Engineer: The target is a 3D domain-containing protein from Chloroflexota, possibly just one domain of it, and the binder is an antibody Fv.

Target sequence: MQDPVNEVLSYGTRLVYRTVDTPDGPREYWRKLRMYATSYHPAALGGDDVTATGARLTKGIVAINPRIVPYGTVLYVEGYGEGLAADTGGPRSTPYWIDLGYDDDNYRRWSRYVDVYLLAPPPENIPLLLP

Starting design: VH: EVQLQQSGAELVKPGASVKLSCTASGFTNKKGAFHWVKQRPEQGLEWIGRISLSKGDTKYDPKFQGKATITADTSSNTAYLQLSSLTSEDTAVYYCARVRPNGYWGQGTTLTVSS VL: DIVLTQSQKFMSTSVGDRVSVTCKASQNVDEFLAWYQQKPGQSPKALIYSELNYYSGVPDRFTGSGSGTDFTLTISNVQSEDLAEYFCQQLYTALWTFGGGTKLEIK

The predicted pose of the binder on its target:
Amino acid sequence: MQDPVNEVLSYGTRLVYRTVDTPDGPREYWRKLRMYATSYHPAALGGDDVTATGARLTKGIVAINPRIVPYGTVLYVEGYGEGLAADTGGPRSTPYWIDLGYDDDNYRRWSRYVDVYLLAPPPENIPLLLP
Amino acid sequence: EVQLQQSGAELVKPGASVKLSCTASGFTNKKGAFHWVKQRPEQGLEWIGRISLSKGDTKYDPKFQGKATITADTSSNTAYLQLSSLTSEDTAVYYCARVRPNGYWGQGTTLTVSS
Amino acid sequence: DIVLTQSQKFMSTSVGDRVSVTCKASQNVDEFLAWYQQKPGQSPKALIYSELNYYSGVPDRFTGSGSGTDFTLTISNVQSEDLAEYFCQQLYTALWTFGGGTKLEIK
Repeated sequence: MQDPVNEVLSYGTRLVYRTVDTPDGPREYWRKLRMYATSYHPAALGGDDVTATGARLTKGIVAINPRIVPYGTVLYVEGYGEGLAADTGGPRSTPYWIDLGYDDDNYRRWSRYVDVYLLAPPPENIPLLLP
Repeated sequence: EVQLQQSGAELVKPGASVKLSCTASGFTNKKGAFHWVKQRPEQGLEWIGRISLSKGDTKYDPKFQGKATITADTSSNTAYLQLSSLTSEDTAVYYCARVRPNGYWGQGTTLTVSS
Repeated sequence: DIVLTQSQKFMSTSVGDRVSVTCKASQNVDEFLAWYQQKPGQSPKALIYSELNYYSGVPDRFTGSGSGTDFTLTISNVQSEDLAEYFCQQLYTALWTFGGGTKLEIK
């Protein structure tokens, strides 16, 4: 009898949705991360506002480590609002970082750890085992 | 390799106009922003302005309004700096620069305005 | 306009020393300050870029520190090839401004 072999094949992961209260009402999320947040705007990039995915940098675009947060993920950060993961290129001291995008005229400095809620629905092709 | 290649040195007479060029190669972003900077020994580095290929707009330092015109050709990934009504104060080295991905500067173009 | 002041126009040091080049902004620029090296007859080269734009390929002996208005470029274990002029630049606004430069001489 080889029942332990079947337990090693534990790859069917069901996402469990939970709810976070936002100013626009409750939102479902499939993952919550604690990340170090900074912020950026086009002037800091010399006016080069084209992101890693080809989007234009505005408030609502965020940079992430794509090995941790897939591109196309919609997320929520209290005090920032909803963000779309569409850029990369942050600090190297931790893989759990997020850079909150702004326009030049609404830029606000961030330099602290925050809760990041990855909103439902998850992007397609998420890994079976998330870190 | 990533490179900003600028046009060659210019010797021009006062009152003329000149158009300098800067061609980007090896950059993955074809809609980047090009900056122009003037350098004279006694004045240091002076930002002239920039053109954003993404937005299609320009910004200038007020000191260069009416003196400088920045344009670009997106198909050749080339930015241009036109300087009008040249005087001896325009004698300088002119650099183009880009910020992303790494702050790259061209080799510089020497402009000499002499009668 | 945001004025950047490099109070030391000239500095002299020896190989192996530690030297600090300072830059003071007339108003807050957060972390959006860059440092450039310009060797004689060459174009400027970016050393330390804002926290959002790390530059690879610069020796580890070059470090930047500060935020707000007071910034420092530190060169540890100075080498003879570090003979250059060093400029700060702010990217806090779309209108770039530069420091006046600091010339580093190696004895």

Where is the site?

Analyst: Numbering each chain sequentially, it covers a short target helix, A43 to L45, the loop after it, and neighboring loops carrying D87, R92, Y107 and R109. All the structures and binding effects here are computed predictions, not laboratory measurements.

Engineer: Consider heavy-chain N29H + light-chain E31N. N29 hydrogen-bonds to target D48 and touches V50, while E31 forms a salt bridge with target R109. Does this candidate raise, lower or preserve binding?

Analyst: It raises predicted binding and becomes the working design. H29 keeps only the V50 contact, and N31 has no steady partner. Heavy-chain K31 now meets target V50, and the backbone of light-chain V58 and P59 hydrogen-bonds to target R92. Those gains may outweigh the lost polar contacts, but neither mutation can be credited alone.

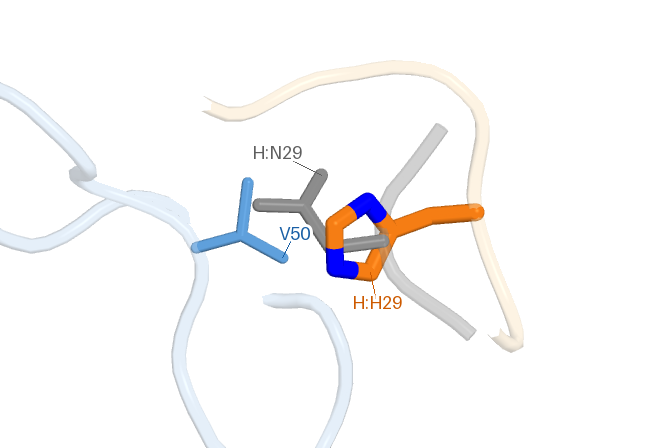
Heavy-chain N29H near target V50, with the old side chain gray, the new one orange and target residues blue. The close-ups each come from a single predicted structure, whose polar contacts are dashed; the text goes by what most predictions agree on, which may be fewer bonds.

Engineer: Light-chain W96 rests against target G46. Could W96Y cost the binder some grip?

Analyst: No, the predicted grip tightens, and the mutation is carried forward. Y96 keeps G46, touches target A43 and hydrogen-bonds to its backbone, although the light-chain P59 bond disappears. Tyrosine probably suits this spot by combining a flat ring with a hydroxyl that reaches the helix backbone.

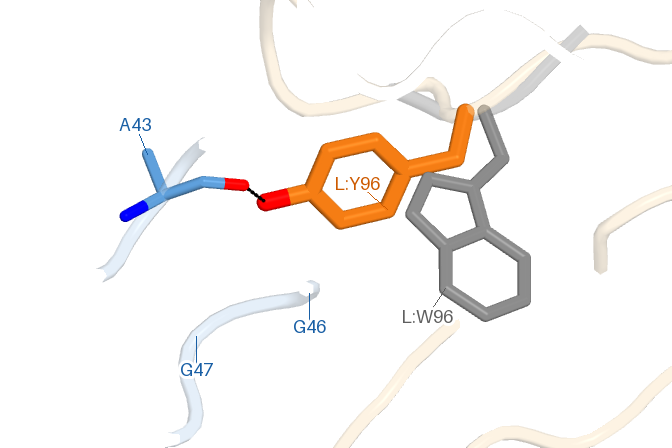
Light-chain W96Y with target A43, G46 and G47.

Engineer: Heavy-chain V99 touches target L45. Heavy-chain R100 lies against target L45 and D48, hydrogen-bonds to the V50 backbone and forms a salt bridge with D87. Would V99W + R100V be an upgrade?

Analyst: No, a large predicted downgrade, with no reliable placement of the binder. Added bulk at 99, lost charge at 100, or both could be responsible.

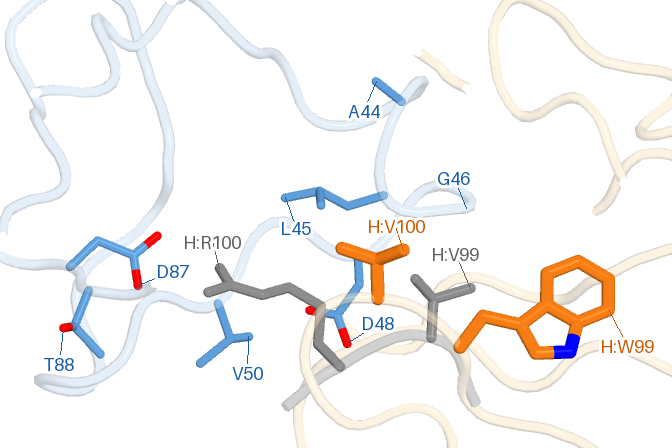
Heavy-chain V99W + R100V around target L45, D48, V50 and D87.

Engineer: Say whether heavy-chain R100S, replacing that same arginine alone, hurts or helps.

Analyst: It hurts badly in the prediction. Serine only grazes target L45, the bonds to V50 and D87 vanish, and heavy-chain V99 loses L45 too. Arginine seems to do two jobs: its long stem covers the leucine while its charged tip pairs with the aspartate.

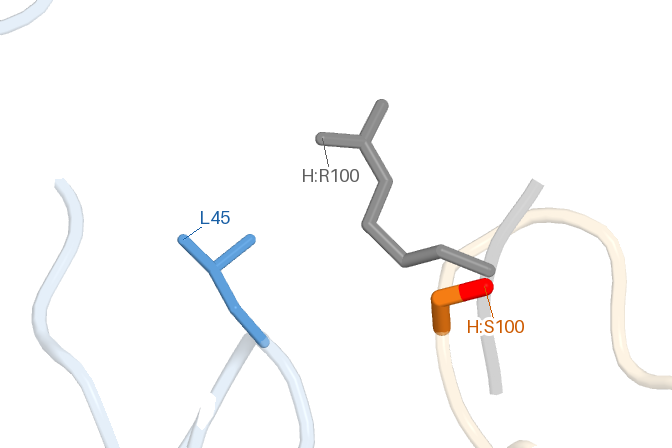
Heavy-chain R100S beside target L45.

Engineer: Heavy-chain A33 sits against target D48, and light-chain L91 against target A44. Is A33K + L91V a stronger or weaker binder than the working design?

Analyst: It is predicted to be far weaker, and no dependable pose emerges. Lysine might seem a natural partner for D48, but it may lack room, or the shorter valine may fit A44 poorly. The pair leaves the cause open.

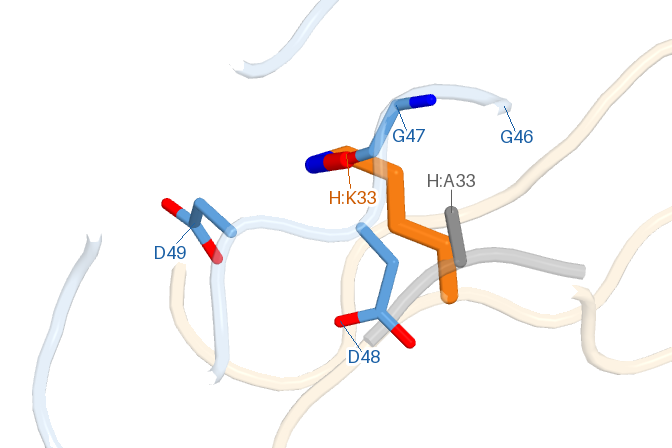
Heavy-chain A33K near target G46, G47, D48 and D49.

Engineer: Consider light-chain L91F, at that same contact with target A44. What happens to binding?

Analyst: Predicted binding drops steeply. F91 still touches A44, but the binder shifts. Light-chain Y92 picks up target H41 and Y107, while heavy-chain H29 and K31 lose target V50 and V99 loses L45. The ring probably fits only by moving the whole Fv, at the heavy chain's expense.

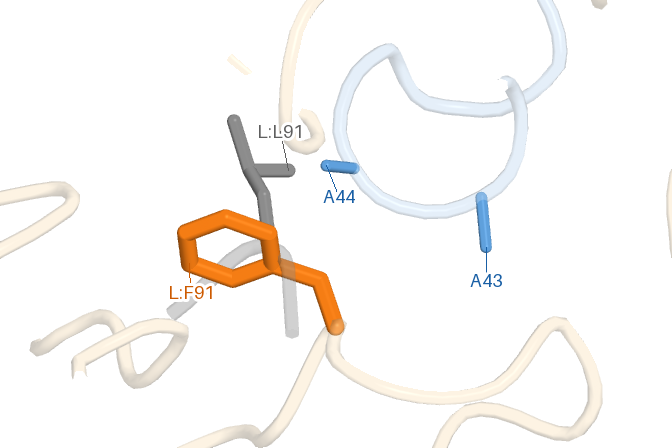
Light-chain L91F with target A43 and A44.

Engineer: Could heavy-chain V99I, where valine meets target L45, loosen the grip?

Analyst: No, the predicted grip stays about as before, and the working design keeps valine. Isoleucine also contacts L45, and the bond from light-chain P59 to target R92 returns. Either branched hydrophobic side chain appears adequate here.

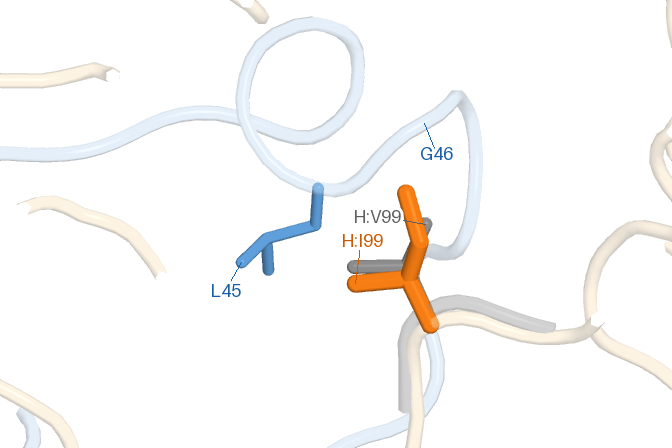
Heavy-chain V99I with target L45 and G46.

Engineer: Suppose heavy-chain A33L replaces the alanine against target D48. Is that an upgrade?

Analyst: No, a severe predicted downgrade, leaving the binder's position uncertain. This single mutation suggests that the target loop passes too close for a large side chain, which would also fit the lysine candidate.

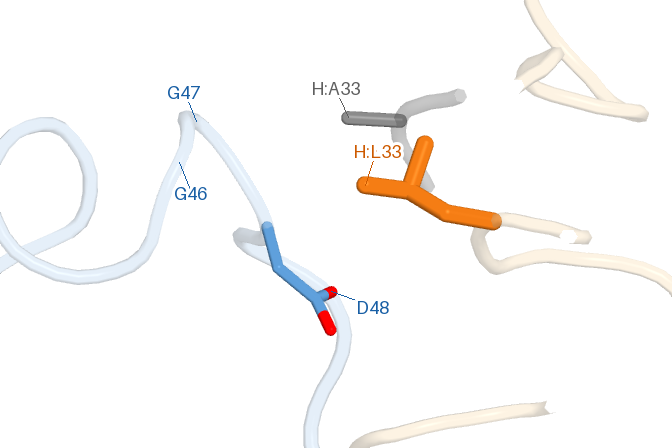
Heavy-chain A33L near target G46, G47 and D48.

Engineer: Light-chain Y54 has no steady target contact, and light-chain L91 touches target A44. Say whether Y54R + L91I hurts or helps.

Analyst: It hurts predicted binding greatly. R54 finds no steady partner, and I91 merely brushes target H41, A43 and A44. The binder shifts, gaining a salt bridge from heavy-chain K55 to target D49 but losing heavy-chain contacts with L45, D48 and V50. Leucine's particular shape may matter, though Y54R could share the blame.

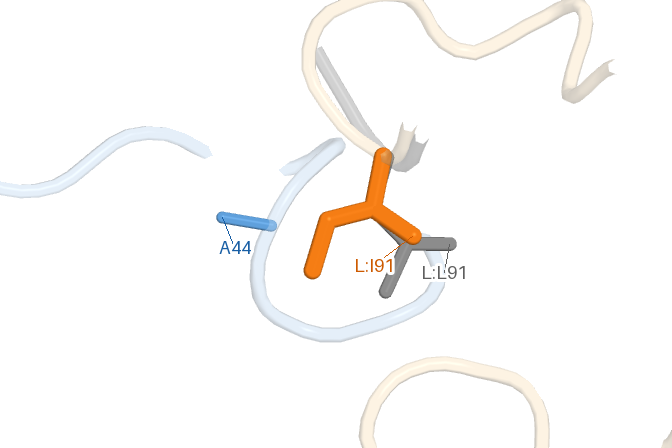
Light-chain L91I beside target A44.

Engineer: Heavy-chain R100 holds target L45, D48, V50 and D87, while light-chain Y96 holds target A43 and G46. Is R100I + Y96Q stronger or weaker?

Analyst: Much weaker by prediction, with no trustworthy pose. Isoleucine cannot form the salt bridge and glutamine lacks the ring, so either loss could contribute.

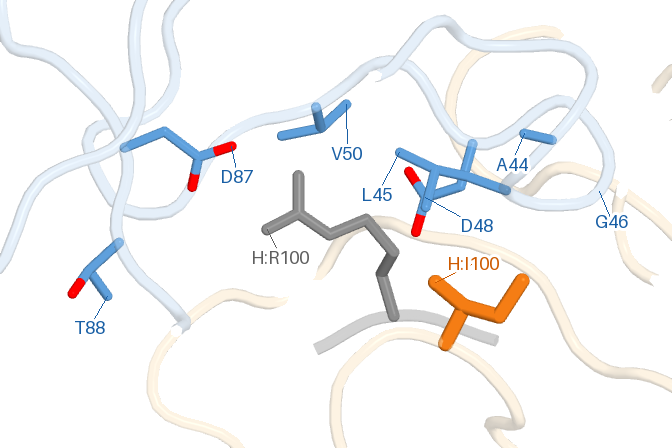
Heavy-chain R100I around target L45, D48, V50 and D87.

Engineer: Consider heavy-chain R100W alone, in place of those same arginine contacts. Does it raise, lower or preserve binding?

Analyst: It sharply lowers predicted binding. Tryptophan retains only target L45, and the binder shifts. Heavy-chain K55 and light-chain Y92 gain contacts, but light-chain L52 loses target P91 and light-chain D60 loses its salt bridge with R92. Hydrophobic bulk apparently cannot replace arginine's charge and hydrogen bonding.

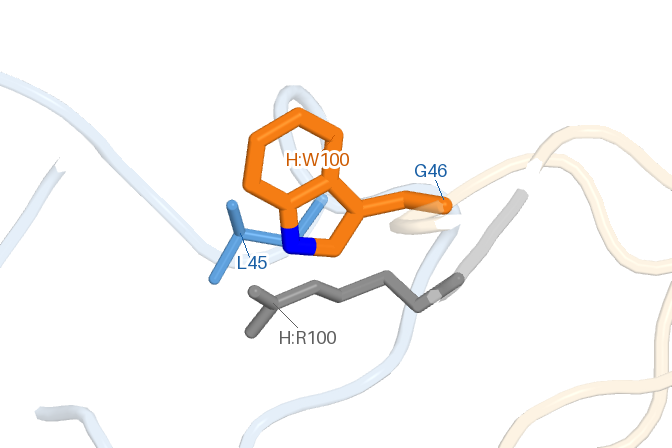
Heavy-chain R100W with target L45 and G46.

Engineer: Light-chain D30 hydrogen-bonds to target Y107 and lies against R109, forming a salt bridge with it. Could D30M cost some grip?

Analyst: Yes, the modelled grip loosens greatly. Methionine touches both residues but makes neither polar bond, suggesting that filling this space is not enough.

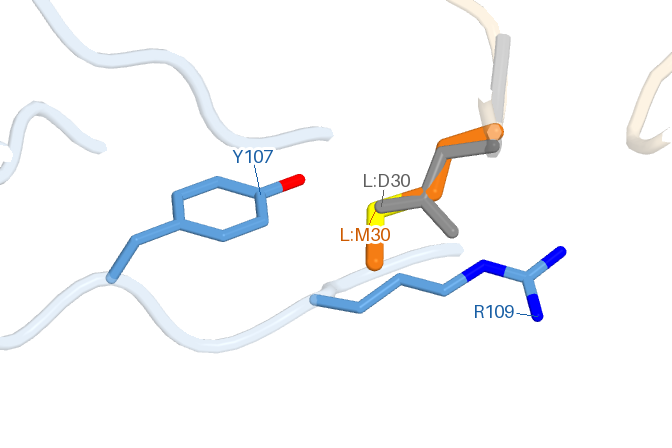
Light-chain D30M with target Y107 and R109.

Engineer: Suppose light-chain Y96E replaces the tyrosine that touches target G46 and hydrogen-bonds to A43. Would that be an upgrade?

Analyst: No, a predicted downgrade. Glutamate just skims G46 and loses A43, although heavy-chain S52 gains a hydrogen bond to the target G47 backbone. A carboxylate cannot normally donate a hydrogen bond to a backbone carbonyl, and it probably covers this surface less well than a ring.

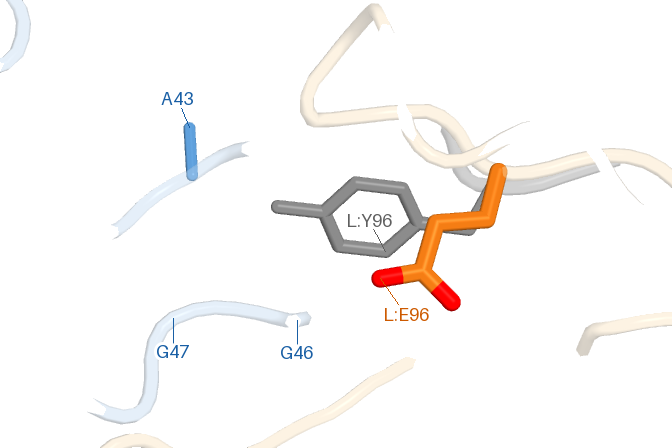
Light-chain Y96E with target A43, G46 and G47.

Engineer: Say whether light-chain D30N hurts or helps, at the aspartate bonded to target Y107 and R109.

Analyst: It hurts, with a large predicted loss. Asparagine stays against R109 but makes neither bond. Light-chain L91 also loses target A44, while light-chain L52 gains Y36. Since asparagine is nearly the same shape as aspartate, the negative charge is probably what matters.

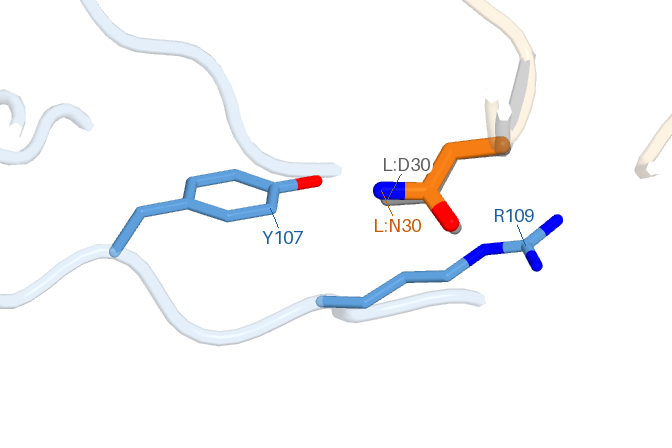
Light-chain D30N with target Y107 and R109.

Engineer: Light-chain E51 makes only glancing contact with target P91. Is E51A stronger or weaker than the working design?

Analyst: Stronger in the prediction, so it joins the working design. Alanine has no steady target contact. Light-chain P59 regains its bond to target R92, and heavy-chain K55 no longer sits near the like-charged target R56. However, light-chain Y49 loses a hydrogen bond to target A44, and light-chain Y96 lies less closely against A43. Removing an unpaired charge may help, but the contacts do not clearly explain the gain.

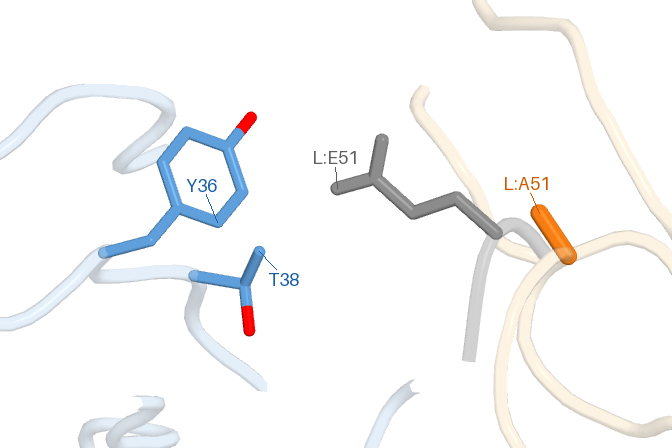
Light-chain E51A with target Y36 and T38.

Engineer: Consider light-chain F32Y. The phenylalanine nestles among target Y40, H41, A44 and Y107. Which way does binding go?

Analyst: Far down, by prediction. Tyrosine keeps A44 and hydrogen-bonds to target Y107 and the S39 backbone, but loses Y40 and H41. The salt bridge from heavy-chain R98 to target D48 also goes. The hydroxyl likely pulls the ring out of a snug fit, at a cost the new bonds do not repay.

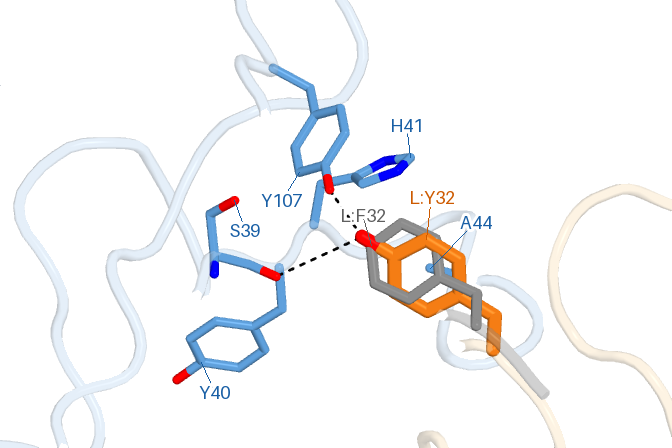
Light-chain F32Y among target S39, Y40, H41, A44 and Y107.

Engineer: Light-chain S50 grazes target A44, and light-chain Y96 touches target G46 and hydrogen-bonds to the A43 backbone. Could S50G + Y96F cost some grip?

Analyst: Yes, the predicted grip loosens greatly. G50 has no steady contact, and F96 keeps G46 but cannot make the hydrogen bond. That fits a role for the hydroxyl, though glycine may also make its loop more flexible, and the two effects cannot be separated.

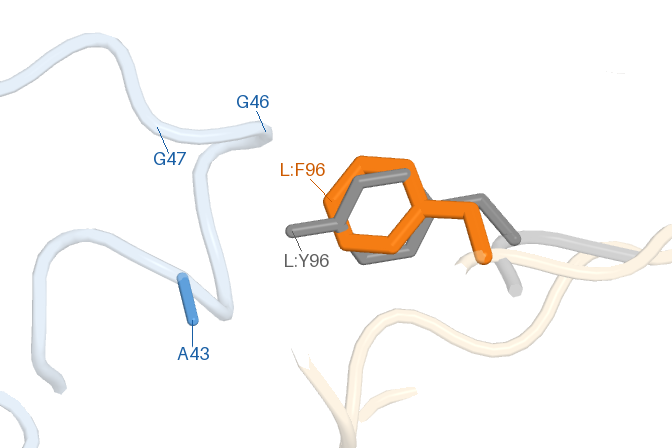
Light-chain Y96F with target A43, G46 and G47.

Engineer: Which design is best overall?

Analyst: The one with heavy-chain N29H and light-chain E31N + E51A + W96Y. It is predicted to bind far better than the start, with a confidently modelled interface.

Final design: VH: EVQLQQSGAELVKPGASVKLSCTASGFTHKKGAFHWVKQRPEQGLEWIGRISLSKGDTKYDPKFQGKATITADTSSNTAYLQLSSLTSEDTAVYYCARVRPNGYWGQGTTLTVSS VL: DIVLTQSQKFMSTSVGDRVSVTCKASQNVDNFLAWYQQKPGQSPKALIYSALNYYSGVPDRFTGSGSGTDFTLTISNVQSEDLAEYFCQQLYTALYTFGGGTKLEIK

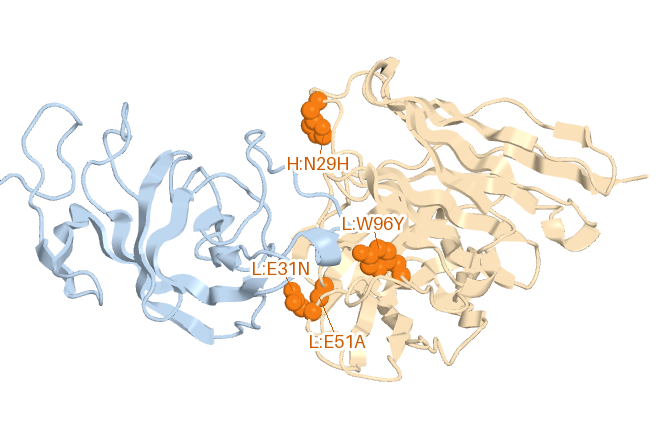
The final complex, with the target pale blue, the binder pale orange and side chains that differ from the start as orange spheres.

Engineer: What does this target want from a binder?

Analyst: The predictions favor two charged anchors: heavy-chain R100 for target D87, and light-chain D30 for target Y107 and R109. Around the target helix they favor closely fitted hydrophobic side chains: light-chain F32 and L91 at A44, and valine or isoleucine at heavy-chain 99 against L45. Light-chain 96 does best as tyrosine, covering G46 and bonding to the A43 backbone. Alanine suits both heavy-chain 33 and light-chain 51.

Heavy-chain H29 and K31 at target V50, heavy-chain R98 at D48 and the light-chain framework around R92 add support, though their individual worth is untested. The predictions disfavor neutralizing either anchor, enlarging heavy-chain 33, reshaping light-chain 91, adding a hydroxyl at light-chain 32, or putting an acid at light-chain 96.